Biochemist: The target is a DUF2442 domain-containing protein from Bacteroidales, with this sequence: MTEDIDLICVTGVEYVKGYTMRLEFSNGKVKLVNFLPLLKGKLFEPLKDLRNFVQFGLTHWALEWYNGADFAPDYLYRNGVEA

The starting design is a 94-residue minibinder: QSELEIFEELKEKVIEESDEKTSKIAKKKFEEIKDLVKEIESKSEEAKEFVKKVLKTIFEKFMEAKENGEVDVEFIVKDMEVRFKYYNKFLEQN

The predicted pose of the binder on its target:
Amino acid sequence: MTEDIDLICVTGVEYVKGYTMRLEFSNGKVKLVNFLPLLKGKLFEPLKDLRNFVQFGLTHWALEWYNGADFAPDYLYRNGVEA
Amino acid sequence: QSELEIFEELKEKVIEESDEKTSKIAKKKFEEIKDLVKEIESKSEEAKEFVKKVLKTIFEKFMEAKENGEVDVEFIVKDMEVRFKYYNKFLEQN
């Protein structure tokens, strides 16, 4: 069955190492995401420092950092690899 | 206001918004998170500032949710746990 990934949420997160996290999504899938190539632009530049990168949480069922940076859950789903 | 005072105030207010089932689970989670907070704070002054920042962020999000009638206690507790757990994991791996 085809997923409706436009409505997908991040329901779990695990910090692995470096810039890699394991994300659980609302359809039950788990993806590994390497954020380093995704950290582009002014808001994401501070996150290239790992001490800042690890200051994240789950807000409105999406991944968000202390400075308000976030990614759409469907974007992370498409950019992740099956764990 | 100390980090533990902020933590206890947050706990009290969040538990007030809980039904009986959620309240029991949340209280247990707050105790686990309290131990995690103490561990993080013992590491450095920077770690203490991180804890304060997280607690203020969660408190602000809770108050906004309460004003909008949209409080989800389980989600608030999960968000707080995630923020502390993986910061601590990073500190232990360095």

How does it sit?

Structural biologist: All structures and binding effects here are computed, not measured. Binder helix 4 lies across the target's strands, with F75 near target W61, D79 and R83 along target G57 to T59, V82 and Y86 over target V13 and F56, and F90 reaching a target helix. Binder helix 3 runs alongside, meeting target Q55, T59 and E64.

Biochemist: Taking that design as the reference, what does D79→G do?

Structural biologist: Binder D79 rests against target L58 and hydrogen-bonds to its backbone. The replacement is predicted to be severely damaging. The candidate cannot be placed reliably on the target, so I can only infer that losing the hydrogen bond matters, perhaps along with glycine loosening the helix.

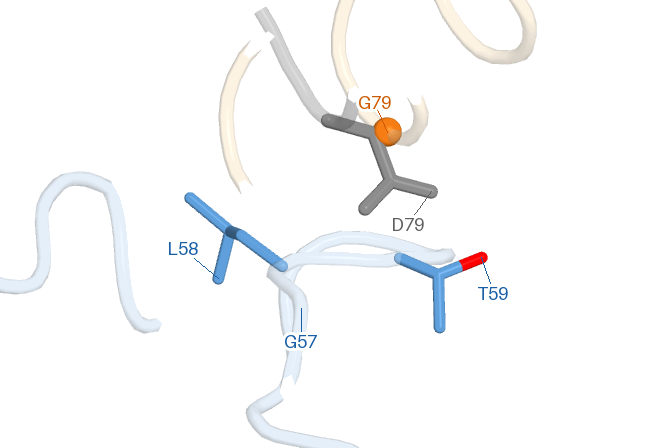
Binder D79→G near target G57, L58 and T59, with the old side chain gray, the new one orange and target residues blue. Throughout, dashed lines are the polar contacts of just the one model drawn; only those that persist from model to model count as bonds in the text.

Biochemist: And D79→L?

Structural biologist: This swaps the carboxylate at target L58 for a hydrocarbon of similar size. The candidate is expected to be a much weaker binder, again with an uncertain placement. Leucine's side chain cannot accept a hydrogen bond, which suggests that filling the space is insufficient.

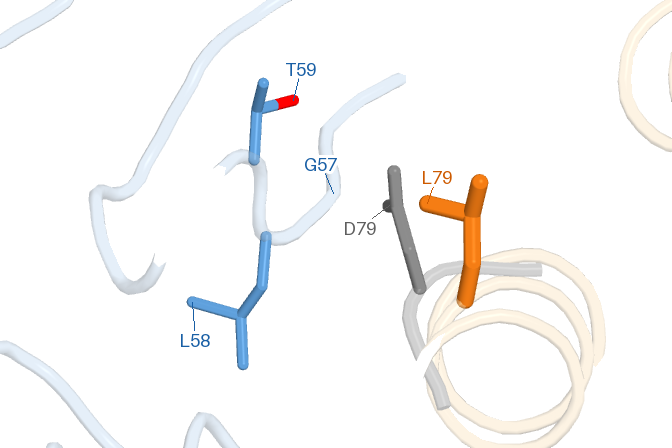
Binder D79→L beside target G57, L58 and T59.

Biochemist: What about K61→S/Q93→F?

Structural biologist: Binder K61 touches target T59 and forms a salt bridge with target E64, while binder Q93 hydrogen-bonds to the backbone of target V16. The pair is predicted to diminish binding. Neither new residue keeps a stable contact, and binder K89 loses its salt bridge to target E14. Lost polar links probably contribute, though I cannot separate the replacements.

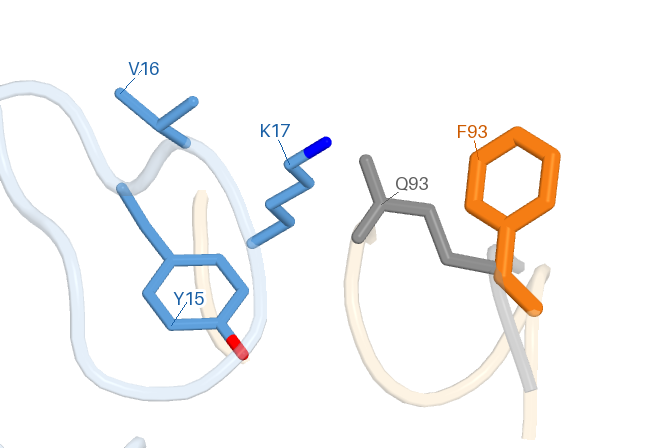
Binder Q93→F with target Y15, V16 and K17.

Biochemist: How does K78→L/D79→W fare?

Structural biologist: These helix 4 neighbours hydrogen-bond to the target backbone, K78 at T11 and D79 at L58. Replacing both is predicted to be highly damaging. No dependable binding arrangement emerges. The other replacements of D79 suggest that losing the aspartate could suffice, so this says little about K78.

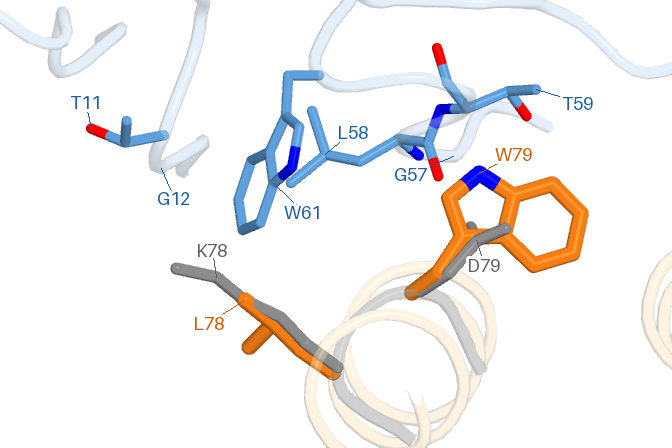
Binder K78→L/D79→W laid onto the reference's pose, with target T11, G12, G57, L58, T59 and W61.

Biochemist: What happens with F75→M?

Structural biologist: Binder F75 lies against target L58, T59 and W61, where a strand runs into a loop. Methionine is predicted to be advantageous, and this candidate becomes the reference. M75 meets target L58, H60 and W61. Nearby, binder K78 reaches target L58, binder D79 hydrogen-bonds to target T59, and binder V82 touches target G57. A flexible chain may let helix 4 settle better than the rigid ring does.

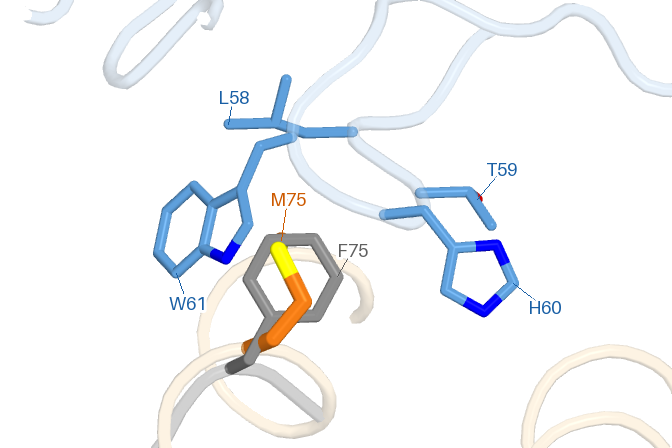
Binder F75→M among target L58, T59, H60 and W61.

Biochemist: And D79→Q/Y86→S?

Structural biologist: Binder D79 now hydrogen-bonds to target L58 and T59. Binder Y86 covers target V13, E14, Y15 and F56, bonding to the V13 backbone. This candidate is expected to be a weaker binder. S86 finds a backbone hydrogen bond at target Y15, but Q79 only grazes target L58, and binder K89 approaches the like-charged target R22. The longer, neutral glutamine plausibly fits the aspartate's site poorly, though its effect is not isolated.

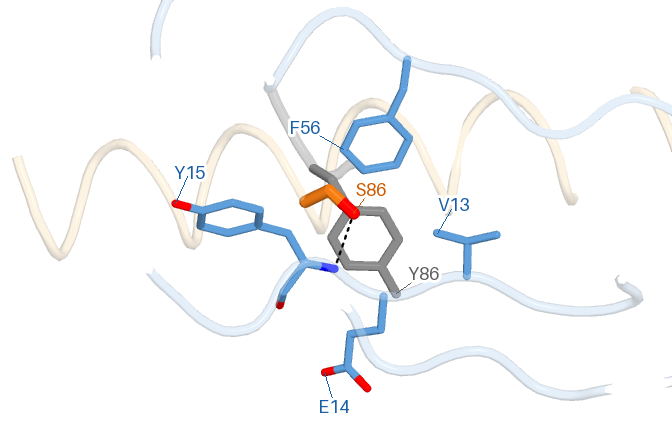
Binder Y86→S over target V13, E14, Y15 and F56.

Biochemist: What does Y87→W do?

Structural biologist: In the reference, binder Y87 just brushes target V54. Tryptophan is predicted to diminish binding. It only skims target V54 and Q55. Binder D72 and K78 gain contacts with target W61, but those that K78, D79 and V82 acquired with M75 disappear. The larger ring may shift the helix while adding little itself.

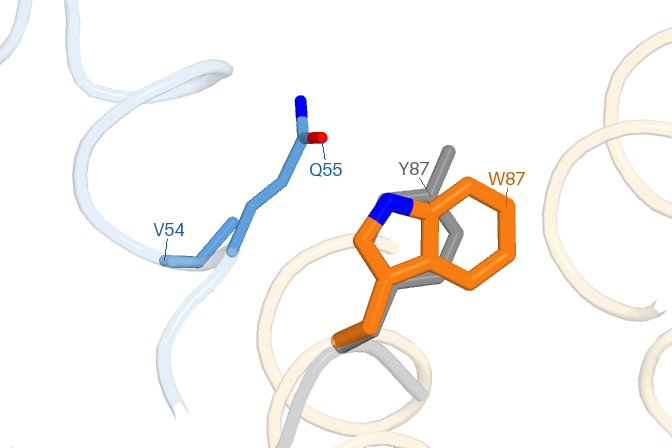
Binder Y87→W next to target V54 and Q55.

Biochemist: How about K89→N/F90→Y?

Structural biologist: Binder K89 pairs with target E14 and hydrogen-bonds to the backbone of target Y15. Binder F90 nestles among target Y15, L50, R51 and V54. The combination is predicted to be damaging. N89 has no lasting contact, and Y90 retains only target L50 and V54. The lost charge pair, the altered ring packing, or both could be responsible.

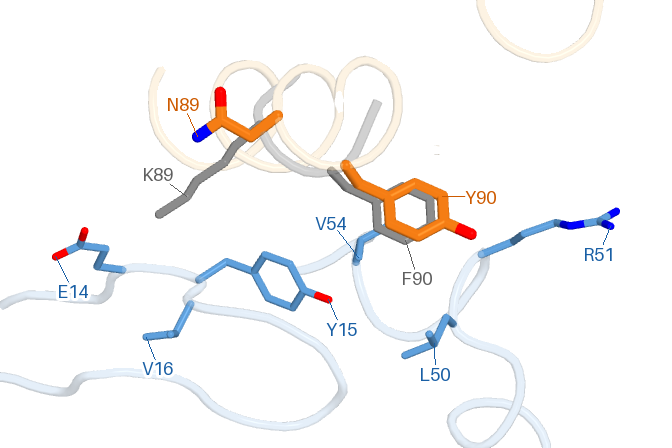
Binder K89→N/F90→Y with target E14, Y15, V16, L50, R51 and V54.

Biochemist: And F50→V/M75→A?

Structural biologist: Binder F50, on helix 3, leans on target Q55, while binder M75 touches target L58, H60 and W61. Shrinking both is predicted to boost binding, making this the reference. V50 still reaches target Q55, A75 scarcely meets target W61, and binder R83 gains a salt bridge to target E64. Less bulk may help the helices seat, but neither replacement can be credited alone.

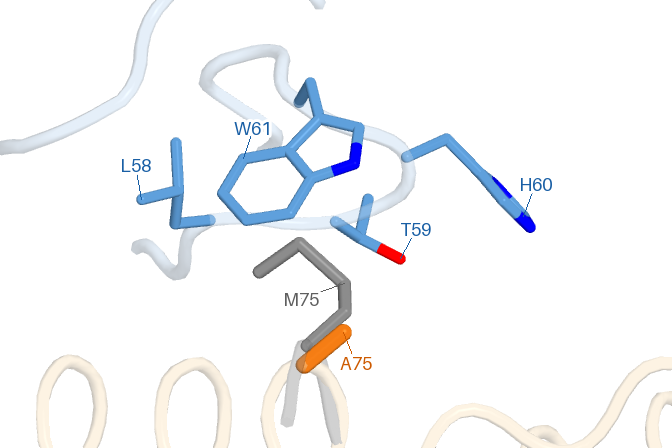
Binder M75→A facing target L58, T59, H60 and W61.

Biochemist: What about V50→H?

Structural biologist: Binder V50 sits against target Q55. With histidine, the candidate is expected to be a far weaker binder. H50 keeps that contact, binder Y87 leaves target V54, and binder D72, E74 and A75 engage target W61. The binder may tilt, but these contacts do not explain so large an effect.

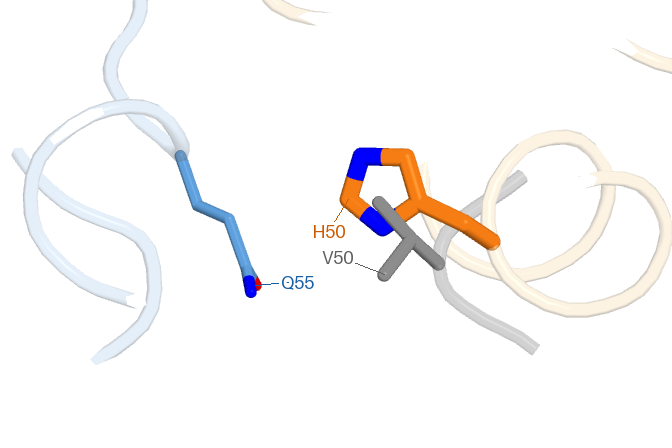
Binder V50→H beside target Q55.

Biochemist: How does K61→R/Y86→G come out?

Structural biologist: Binder K61 forms a salt bridge with target E64, and binder Y86 spans target V13, E14, Y15 and F56, with its hydrogen bond to the V13 backbone. The candidate is expected to be a stronger binder and takes over as the reference. R61 hydrogen-bonds to the backbone of target L58, while G86 makes only glancing contact. Binder A75, V82 and R83 gain packing against target W61, L58 and F56, respectively, although the salt bridges to target E64 go. Removing the ring might allow a closer fit, or arginine's new bond might outweigh the ring's loss.

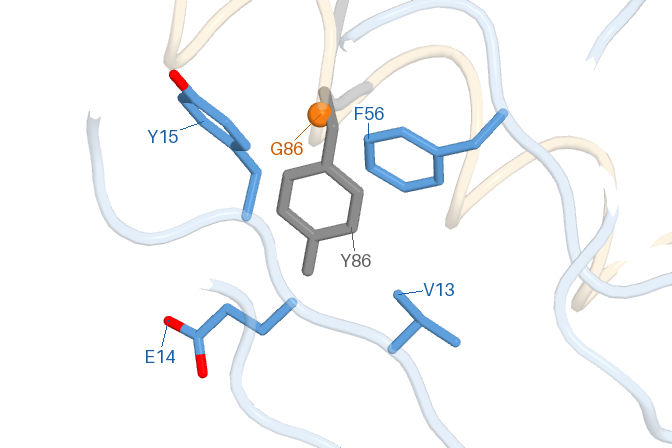
Binder Y86→G over target V13, E14, Y15 and F56.

Biochemist: And K53→F/F90→Y?

Structural biologist: Binder K53, on helix 3, hydrogen-bonds to target Q55, and binder F90 contacts target Y15, L50, R51 and V54. The pair is predicted to be tolerated, with no real gain, so the reference stays. Y90 keeps those partners and F53 meets target Y66, while binder R83 loses its hydrogen bond to target T59. New packing may offset the lost polar contacts.

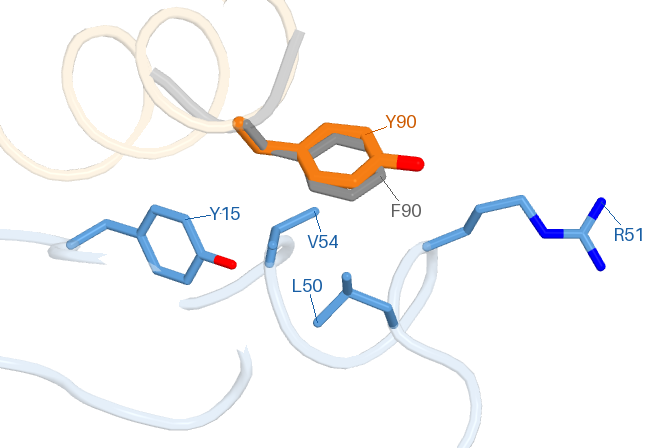
Binder F90→Y among target Y15, L50, R51 and V54.

Biochemist: What does D79→Q/F90→A do?

Structural biologist: Binder D79 holds the backbone of target L58, and binder F90 fills the space between target Y15 and the target helix. Together the replacements are predicted to diminish binding sharply. Q79 hardly reaches target L58, A90 touches only target Y15 and V54, and binder R61 loses its backbone bond. Weakening a polar anchor and a hydrophobic one together is the likely cause.

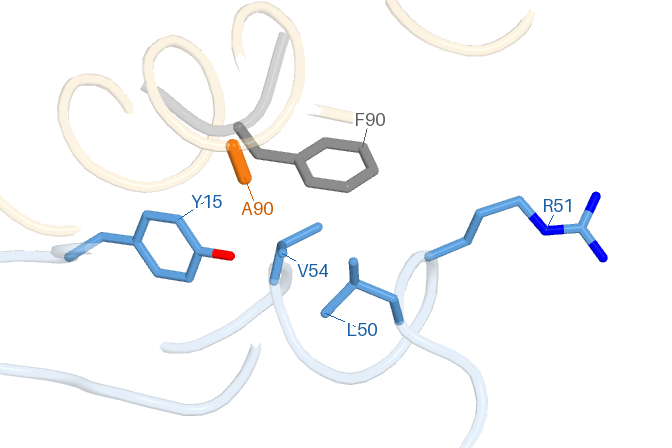
Binder F90→A with target Y15, L50, R51 and V54.

Biochemist: What about E46→V/F90→Y?

Structural biologist: Binder E46, on helix 3, lightly touches target R51, which also borders binder F90. Predicted binding is essentially unchanged, and the reference is kept. V46 has no persistent partner, while Y90 lies against target Y15, L50 and V54. Position 46 seems peripheral.

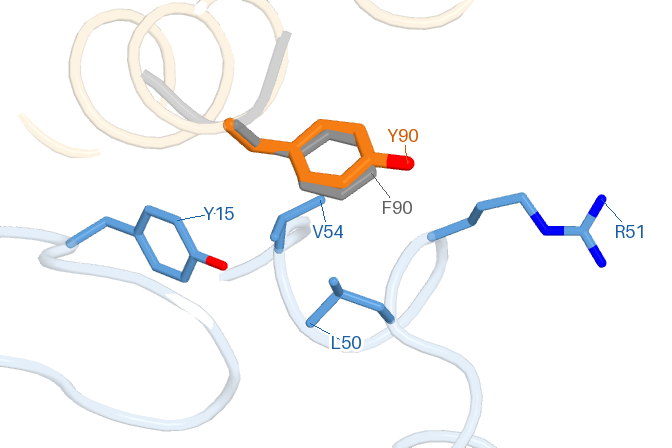
Binder F90→Y near target Y15, L50, R51 and V54.

Biochemist: And F90→Y alone?

Structural biologist: This adds a hydroxyl to the ring lying among target Y15, L50, R51 and V54. It is predicted to be tolerated but is not carried forward. Y90 keeps all those partners except R51, so either ring appears adequate. That points toward K89→N as the costly part of the earlier pair, although the reference differs.

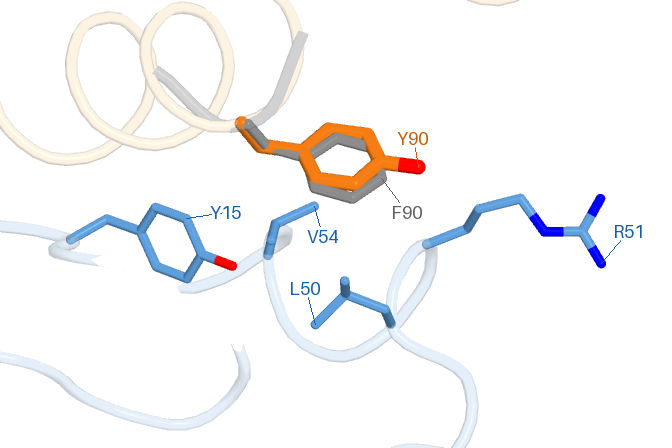
Binder F90→Y alongside target Y15, L50, R51 and V54.

Biochemist: How does R61→M/R83→N fare?

Structural biologist: Binder R61 bonds to the backbone of target L58. Binder R83 stretches over target F56 and G57 and hydrogen-bonds to target T59. Replacing both is predicted to be very damaging. M61 touches target T59 and N83 bonds to the backbone of target F56, but the arginines' hydrogen bonds vanish, as does the one from binder K53 to target Q55. This strand probably suits long hydrogen-bond donors, though each arginine's share is unknown.

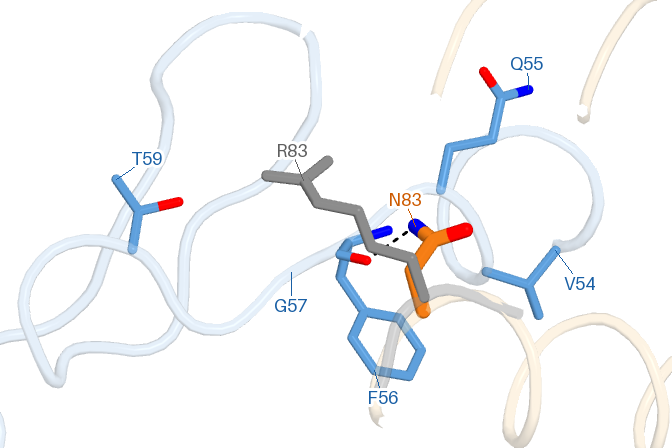
Binder R83→N with target V54, Q55, F56, G57 and T59.

Biochemist: Which design is best overall?

Structural biologist: The one carrying F50→V/K61→R/F75→A/Y86→G. It is expected to be a much stronger binder than the starting design, and its interface is modelled with confidence. Its sequence is: QSELEIFEELKEKVIEESDEKTSKIAKKKFEEIKDLVKEIESKSEEAKEVVKKVLKTIFERFMEAKENGEVDVEAIVKDMEVRFKGYNKFLEQN

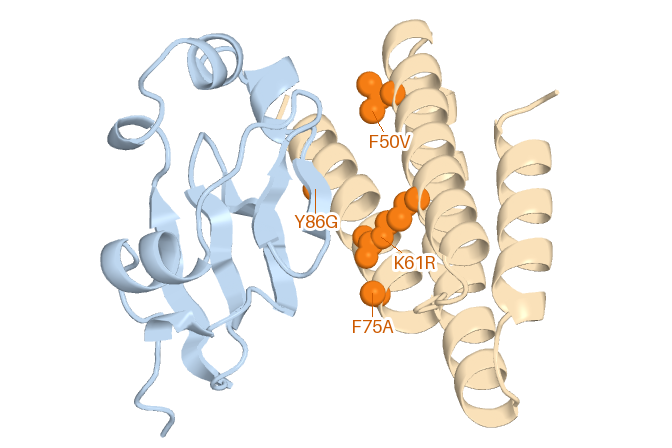
The whole final complex, with the target pale blue, the binder pale orange and side chains that differ from the start as orange spheres.

Biochemist: So what does this target want from a binder?

Structural biologist: The predictions favor hydrogen-bonding partners for the target strand from F56 to T59: above all aspartate at binder position 79, supported by arginines at 61 and 83. They also favor an aromatic ring, phenylalanine or tyrosine, at 90, against target Y15, L50 and V54. Binder V82 supplies central hydrophobic packing, though it is never varied. Binder K89 and Q93 seem worth keeping, on evidence from paired replacements only.

Small residues at binder positions 50, 75 and 86 are favored in the combinations seen, even where a larger ring touches more of the target. The changes to avoid are replacing D79, putting histidine at 50 or tryptophan at 87, and removing the arginines at 61 and 83 together.